Target, a flavodoxin family protein from a Chloroflexota bacterium: MKALVVYDSKYGNTERIARAIAGGLGDAALRHVADVRAEDVDNADLLVVGSPTQGGRPTPALLALLDRLREEDLKGKDVAAFDTRIDGRHRNFLVRGFLGVIGYAAPRIARRLEAKGGRRAAAPEGFVVEATEGPLRAGEEQRAETWAKALPRAALNR

Starting design, an 87-residue minibinder: HELQELLAAFREEVENIVRNRTSAFMKVLIKFEAEIEEKEAQGEGGEEAVRRTIEEFAKLFSVFLESLRKDIEDAEQLFLERVEEHQ

Backbone model:
């Protein structure tokens, strides 16, 4: 199984998660959104895409990449999405309520990948930053590696 | 296909409006979270202060929603004008 990890990152936190995911997959190609080529996508059996969450959404550059794909470009490929996010679970009801309404980047990424023909390999996953610029919560890189190791098995069992 | 390009530009504009407005308001919300926590630490005297803080938040949230609505309506109007020019 050939894997490709595509990411955008503003402060480096999402890049660190993407590198951990690529490490967990083993022999995965890793590309920043600006460096992705058509043949990178064409060669991949598993495509993992991630972005920081900005107002509930992926970065504009990542959305532009996804919107350039045609409806069948990901046919026959397994896809997974991730984001970096501020965690609402230990926040007061105002923050939890607002985050519940605006959402996160990864589900939006996953829906776009599926709309382009991809088959979801796993539920969208979020990795926690303590603030907009970081740092990542302790342990999130290890959690990302573990999540990634499960992706090929989940794709095979589908 | 020129209509498809106009629609794509409109969708991108709306995405940016939502992203920018909600990101900015998230900063406001975090400040209100901290303010509420501080006033809760005041014990019994803090309950009225917390209520007033929540009322202030509700006003700012209403402004946020109205600004979001207005920005999207402005983008929609511009899109419709461009479609009419395209014929």
């Amino acid at each position: 199984m050939k894997a490709l990890v595509v990411y955008d990152s503003k402060y480096g936190n999402t890049e660190r998660i993407a590198r951990a995911i690529a490490g967990g997959l083993g022999d995965a190609a890793l590309r920043h959104v600006a460096d992705v080529r058509a043949e990178d996508v064409d060669n991949a059996d598993l495509l993992v895409v991630g972005s920081p969450t900005q107002g509930g959404r992926p970065t504009p550059a990542l959305l532009a990449l996804l919107d350039r794909l045609r409806e069948e470009d990901l046919k026959g490929k397994d896809v997974a999405a991730f984001d970096t996010r501020i965690d609402g679970r230990h926040r007061n009801f105002l923050v939890r309520g607002f985050l519940g309404v605006i959402g996160y980047a990864a589900p939006r990424i996953a829906r776009r990948l599926e709309a382009k023909g991809g088959r979801r390999a796993a539920a969208p996953e979020g990795f926690v930053v303590e603030a907009t610029e970081g740092p990542l919560r302790a342990g999130e890189e290890q959690r990302a590696e573990t999540w990634a190791k499960a992706l090929p098995r989940a794709a095979l069992n589908r | 296909h020129e209509l498809q390009e106009l629609l794509a530009a409109f969708r991108e504009e709306v995405e940016n409006i939502v992203r920018n407005r909600t990101s900015a308001f998230m900063k406001v919300l975090i400040k209100f979270e901290a303010e509420i926590e501080e006033k809760e630490a005041q014990g019994e005297g803090g309950e009225e202060a917390v209520r007033r803080t929540i009322e202030e938040f509700a006003k700012l949230f209403s402004v946020f929603l109205e600004s979001l609505r207005k920005d999207i309506e402005d983008a929609e109007q511009l899109f419709l004008e461009r479609v009419e020019e395209h014929q």

The site joined a largely polar target loop (Gln54 to Thr59, including Arg57) to a hydrophobic helical surface (Leu94, Val95, Phe98, Leu99, Ile102) bordered by target Arg91 and Asn92. Binder helix 1 spanned both regions, and helix 2 added phenylalanines against the hydrophobic surface.

All structures and binding outcomes described here were computed predictions, not measurements. Each candidate carried binder mutations and was compared with the template, the best design at that point. Residues belong to the binder unless identified as the target's.

## Candidate 1

Glu15Leu, in helix 1, had a strongly negative predicted effect. Glu15 had formed salt bridges with target Arg57 and Arg112 and rested against target Leu63. The variant could not be placed reliably on the target, plausibly because leucine offers these arginines no countercharge.

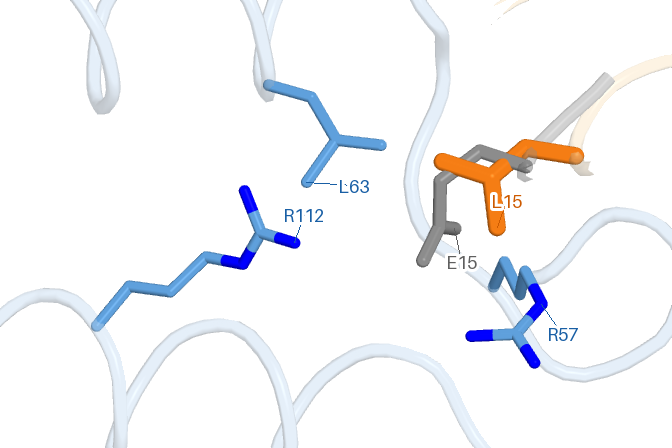
Glu15Leu, with the old side chain in gray, the new in orange, and target Arg57, Leu63 and Arg112 in blue. Each close-up shows one of several predicted models, with close polar atoms joined by dashes; the discussion ignores those that don't recur across predictions.

## Candidate 2

The predicted effect of Glu15Asp was neutral, and the template was retained. The shorter acid kept the salt bridge to target Arg57 but lost target Leu63 and Arg112, suggesting that charge mattered more than reach.

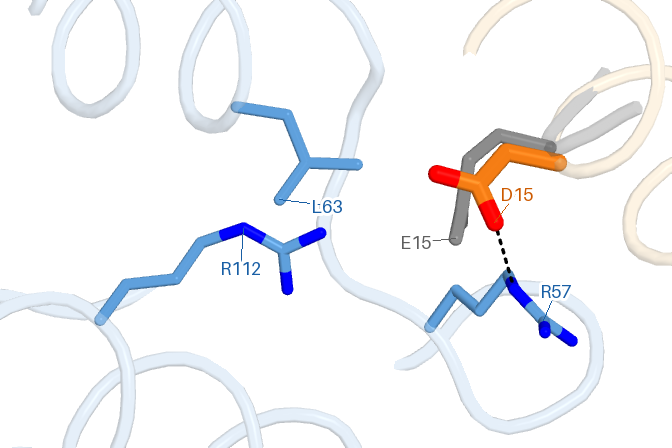
Glu15Asp beside target Arg57, Leu63 and Arg112.

## Candidate 3

Val18Phe, Arg19Tyr and Leu29Phe, all in helix 1, were strongly negative in predicted effect. Val18 had touched target Arg57, while Arg19 had contacted target Gln54 and Pro60 and hydrogen-bonded to the backbone of target Pro58. Leu29 had nestled among target Leu94, Val95 and Phe98. No dependable complex emerged; the rings may have crowded the interface, but none was tested alone.

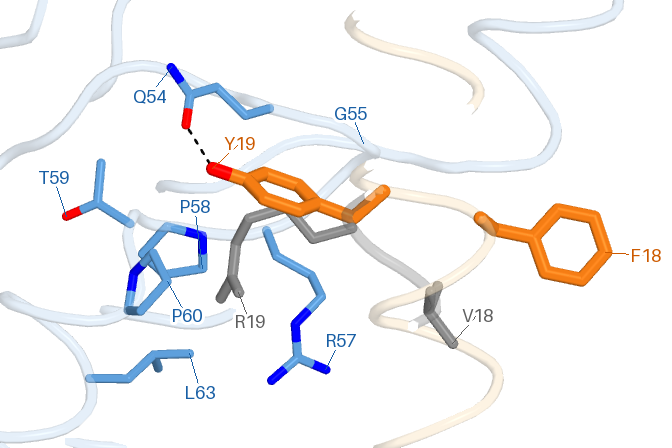
Arg19Tyr and Val18Phe near target Gln54, Arg57, Pro58 and Pro60.

## Candidate 4

Leu29Arg with Phe64Asp gave a large negative predicted effect. Leu29 and the helix 2 residue Phe64 had both lain against target Phe98, and the variant's binding mode was uncertain. Burying charges on this hydrophobic surface was probably costly.

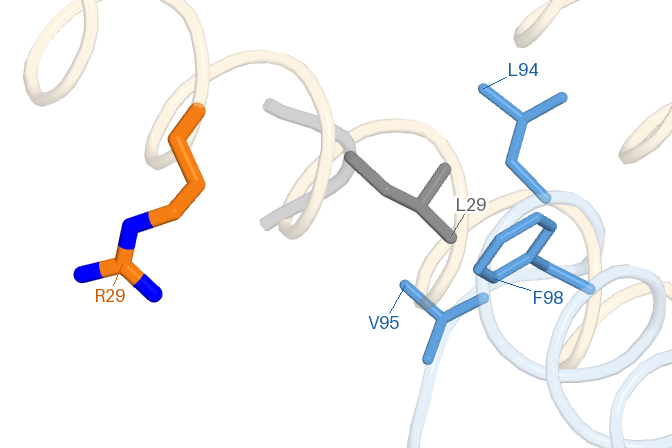
Leu29Arg, overlaid on the template's pose, with target Leu94, Val95 and Phe98.

## Candidate 5

For Leu29His alone, the predicted effect was strongly negative. No reliable arrangement replaced leucine's contacts with target Leu94, Val95 and Phe98. A flat, polar ring apparently suited this nonpolar patch poorly.

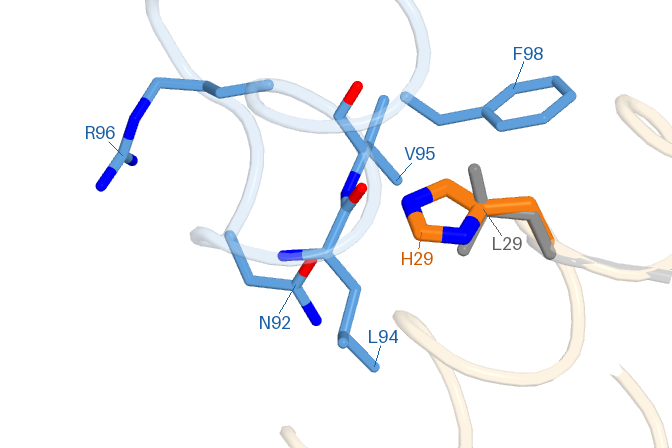
Leu29His, overlaid on the template's pose, near target Leu94, Val95 and Phe98.

## Candidate 6

Combining Arg19Tyr, Phe25Trp, Leu29Val and Phe64Tyr had a strongly negative predicted effect. The mutations removed the arginine at the target loop and resized three side chains around target Phe98. Without a trustworthy complex, their contributions could not be separated.

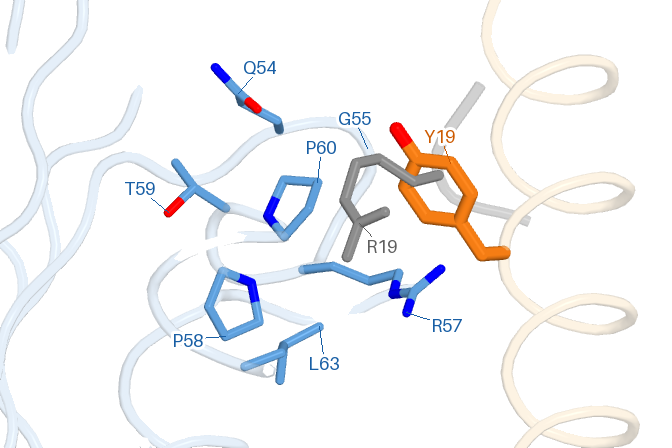
Arg19Tyr beside target Gln54, Pro58 and Pro60.

## Candidate 7

Thr22Val, in helix 1, was neutral in predicted effect and was not adopted. Valine, similar in shape, preserved the contacts with target Gly55, Phe98 and Ile102, so the threonine hydroxyl seemed to contribute little.

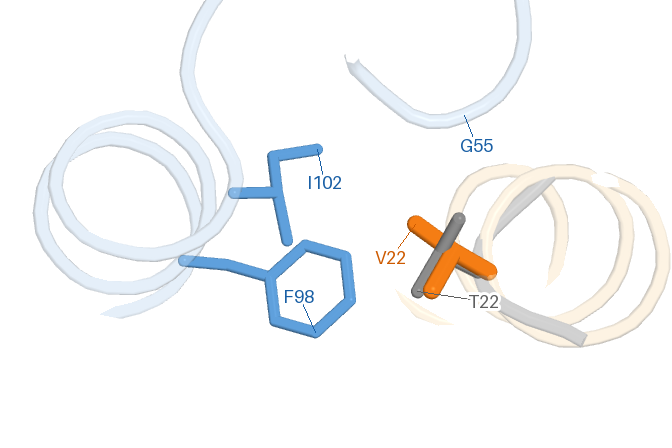
Thr22Val with target Gly55, Phe98 and Ile102.

## Candidate 8

Arg19Leu and Leu29Ala produced a negative predicted effect. The variant's placement was uncertain. Leucine cannot make arginine's side-chain hydrogen bonds near target Pro58, and alanine offers little surface to target Leu94, Val95 and Phe98; either loss could have mattered.

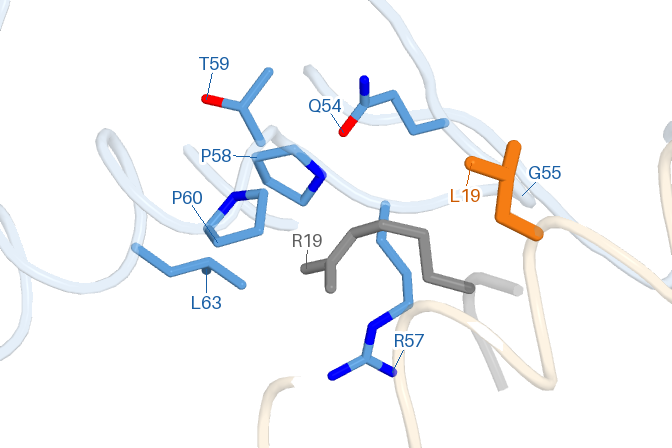
Arg19Leu near target Gln54, Pro58 and Pro60.

## Candidate 9

Ser23Asp and Ile30Phe, in helix 1, had a positive predicted effect, and both entered the template. Asp23 kept serine's hydrogen bond to the backbone of target Gly55. Whereas Ile30 had only grazed target Arg91, Phe30 lay against target Ile86, Arg91 and Val95, and Ile36 now met target Leu94. The broader packing was a likely cause, although neither mutation was isolated.

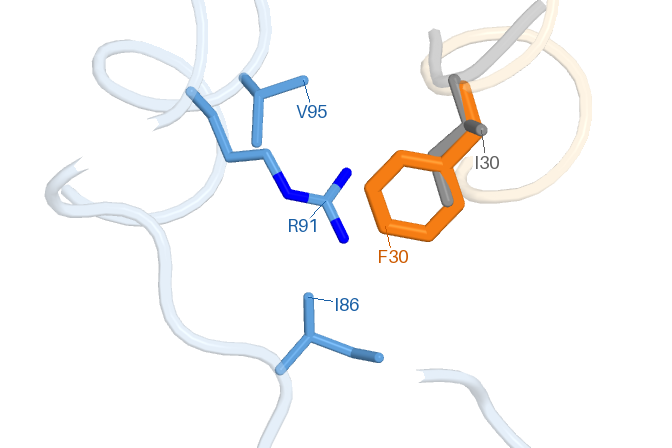
Ile30Phe with target Ile86, Arg91 and Val95.

## Candidate 10

With Leu29Phe, Glu33Asp and Ile36Leu, the predicted effect was strongly negative. Glu33, in helix 1, had formed a salt bridge with target Arg91 and a hydrogen bond to the backbone of target Asn92. No credible complex resulted. Aspartate may have fallen short of these partners, or the other mutations may have disturbed packing around target Leu94.

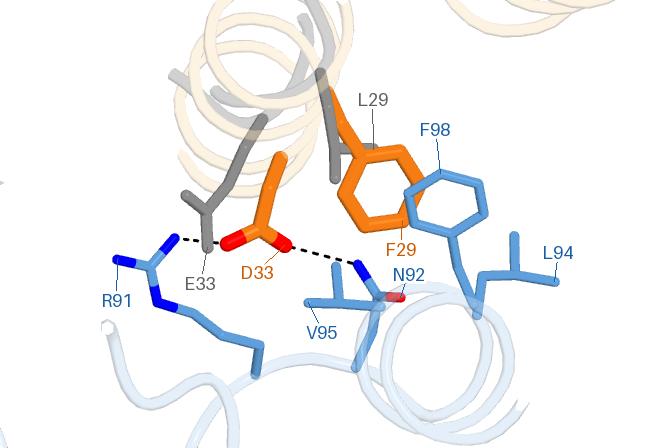
Glu33Asp and Leu29Phe near target Arg91, Asn92, Leu94, Val95 and Phe98.

## Candidate 11

Arg19His plus Glu33Asp had a large negative predicted effect. Both shortened residues that had hydrogen-bonded to the target backbone, at its Pro58 and Asn92, and the binder could no longer be positioned with confidence. Reach may have mattered at either position.

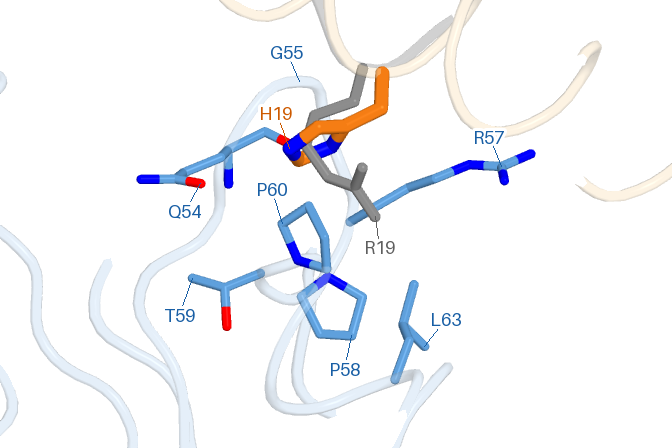
Arg19His beside target Gln54, Arg57, Pro58 and Pro60.

## Candidate 12

Val18Ile, Phe64Tyr and Glu73Ala were positive in predicted effect and were carried forward. Position 18 still touched target Arg57, position 64 still touched target Phe98, and position 73, in helix 2, made no stable contact before or after. The contacts did not explain the gain.

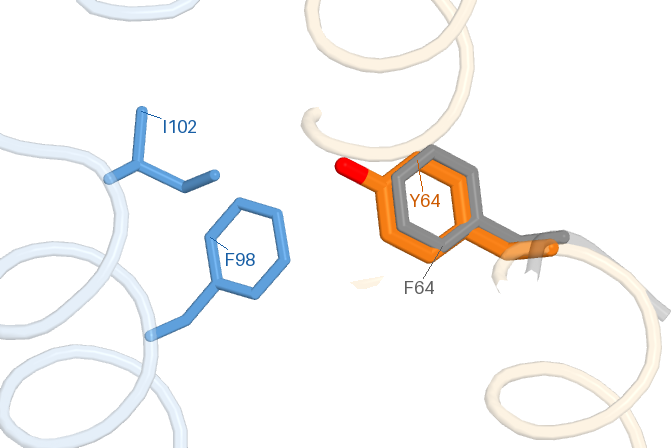
Phe64Tyr with target Phe98 and Ile102.

## Candidate 13

Thr22Asn gave a positive predicted effect and joined the template. Asparagine retained the contacts with target Gly55, Phe98 and Ile102 and added a hydrogen bond to that glycine's backbone. Its amide apparently reached a partner that neither threonine nor valine had bonded.

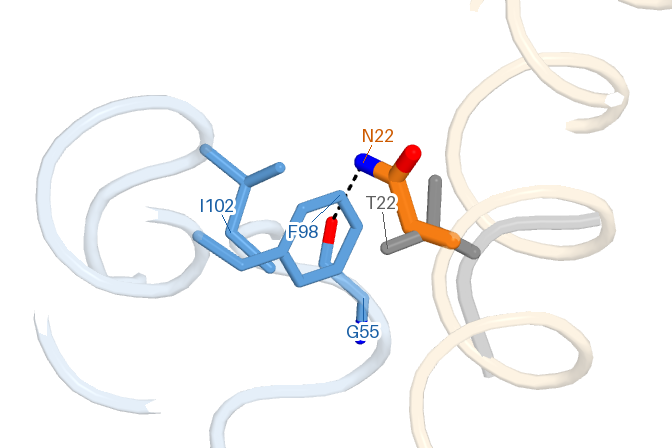
Thr22Asn with target Gly55, Phe98 and Ile102.

## Candidate 14

The predicted effect of Phe25Met with Thr53Met was positive, and both were kept. Met25 maintained the contact with target Phe98. In helix 2, Thr53 had made no lasting contact, whereas the longer, nonpolar Met53 reached target Phe93 and Leu94, possibly explaining the pair's advantage. Meanwhile, Met26 gained target Ile102 and Leu29 lost target Leu94.

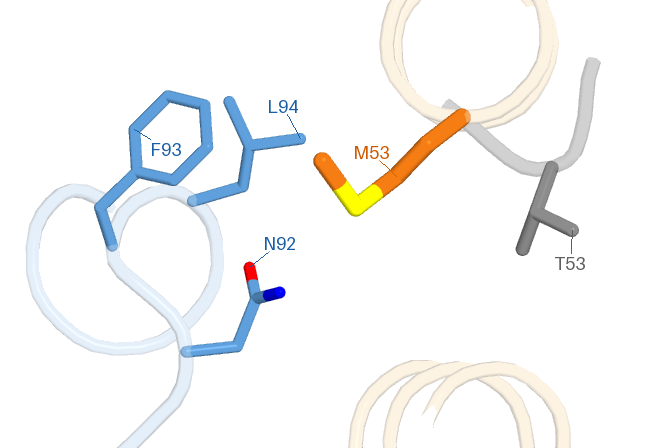
Thr53Met near target Asn92, Phe93 and Leu94.

## Candidate 15

Glu15Leu and Met53Ile had a negative predicted effect. Leu15 lost both salt bridges and only brushed target Arg57 and Leu63, while the shorter Ile53 no longer reached target Phe93 or Leu94. Ile18 also lost target Arg57. These losses apparently outweighed Leu29 regaining target Leu94.

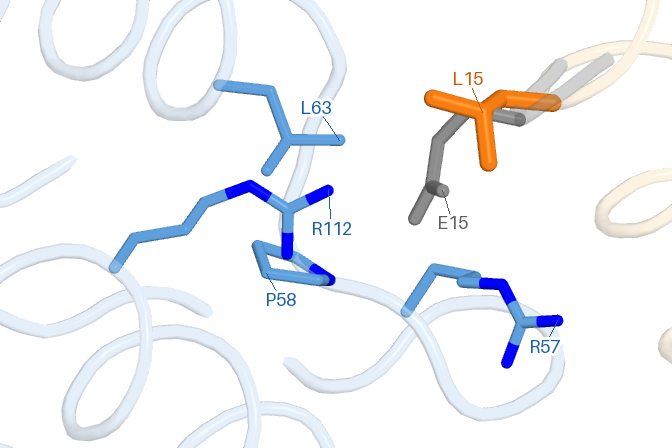
Glu15Leu beside target Arg57, Pro58, Leu63 and Arg112.

## Candidate 16

For Glu15Asp, Met26Leu, Lys39Arg and Ile72Leu, the predicted effect was positive, and all four entered the template. Asp15 kept only the salt bridge to target Arg57, and Leu26 matched methionine's contacts with target Phe98, Leu99 and Ile102. Positions 39 and 72 remained without stable contacts, and Glu33 lost target Val95. These contacts left the improvement unexplained.

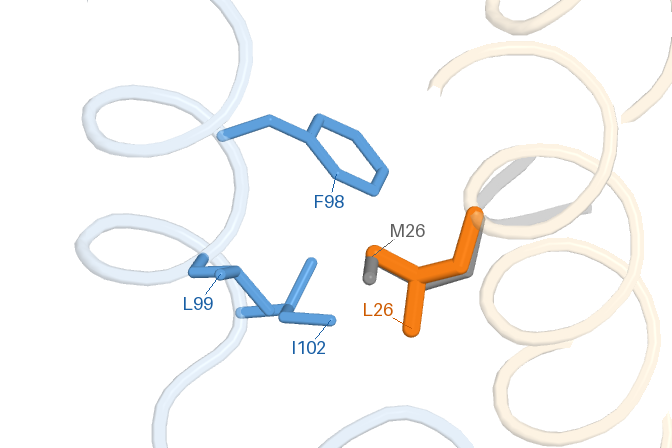
Met26Leu with target Phe98, Leu99 and Ile102.

## Candidate 17

Ile18Pro with Asp23Ile was neutral in predicted effect and was not adopted. Pro18 still touched target Arg57, although proline usually strains a helix. Ile23 kept aspartate's contact with target Gln54 but lost the hydrogen bond to target Gly55, which may have been dispensable in this template.

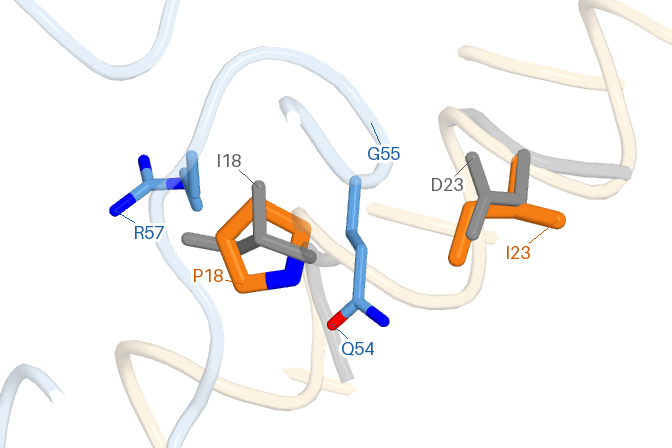
Asp23Ile and Ile18Pro near target Gln54, Gly55 and Arg57.

## Final design

Candidate 16 was the best overall, with a confidently modelled interface and a large predicted improvement over the start. It carried Glu15Asp, Val18Ile, Thr22Asn, Ser23Asp, Phe25Met, Met26Leu, Ile30Phe, Lys39Arg, Thr53Met, Phe64Tyr, Ile72Leu and Glu73Ala.

Final sequence: HELQELLAAFREEVDNIIRNRNDAMLKVLFKFEAEIEEREAQGEGGEEAVRRMIEEFAKLFSVYLESLRKDLADAEQLFLERVEEHQ

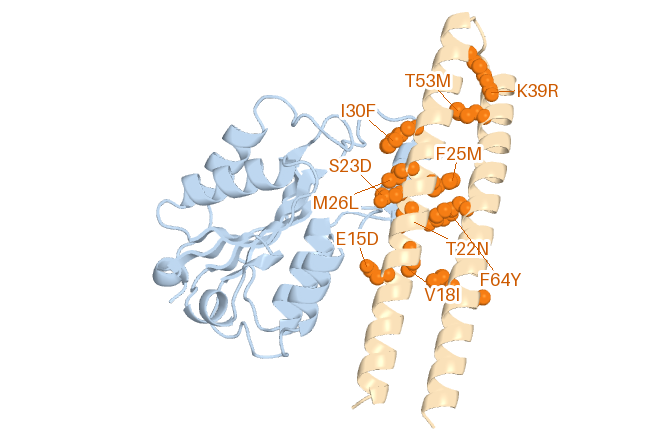
The final complex, with the target in pale blue, the binder in pale orange, and side chains differing from the start as orange spheres.

## What the target wants

Along the polar loop, the predictions favored an acid of either length at binder position 15 for target Arg57, together with Arg19 and Asn22 hydrogen-bonding to the backbone of target Pro58 and Gly55, respectively. Positions 18 and 23 appeared more permissive. At the opposite edge, they favored keeping Glu33 against target Arg91 and Asn92.

On the hydrophobic surface, they favored broad, mostly nonpolar coverage: Met25, Leu26, Leu29, Phe61 and Tyr64 around target Phe98; Phe30 against target Ile86, Arg91 and Val95; and Met53, Ile54 and Phe57 over target Phe93 and Leu94.

The clearest changes to avoid were removing the charge at position 15 and placing a polar residue at 29. Every candidate that replaced Arg19, Leu29 or Glu33 was predicted to be worse, as were those with aspartate at 64 or isoleucine at 53, although among these only Leu29His was tested alone.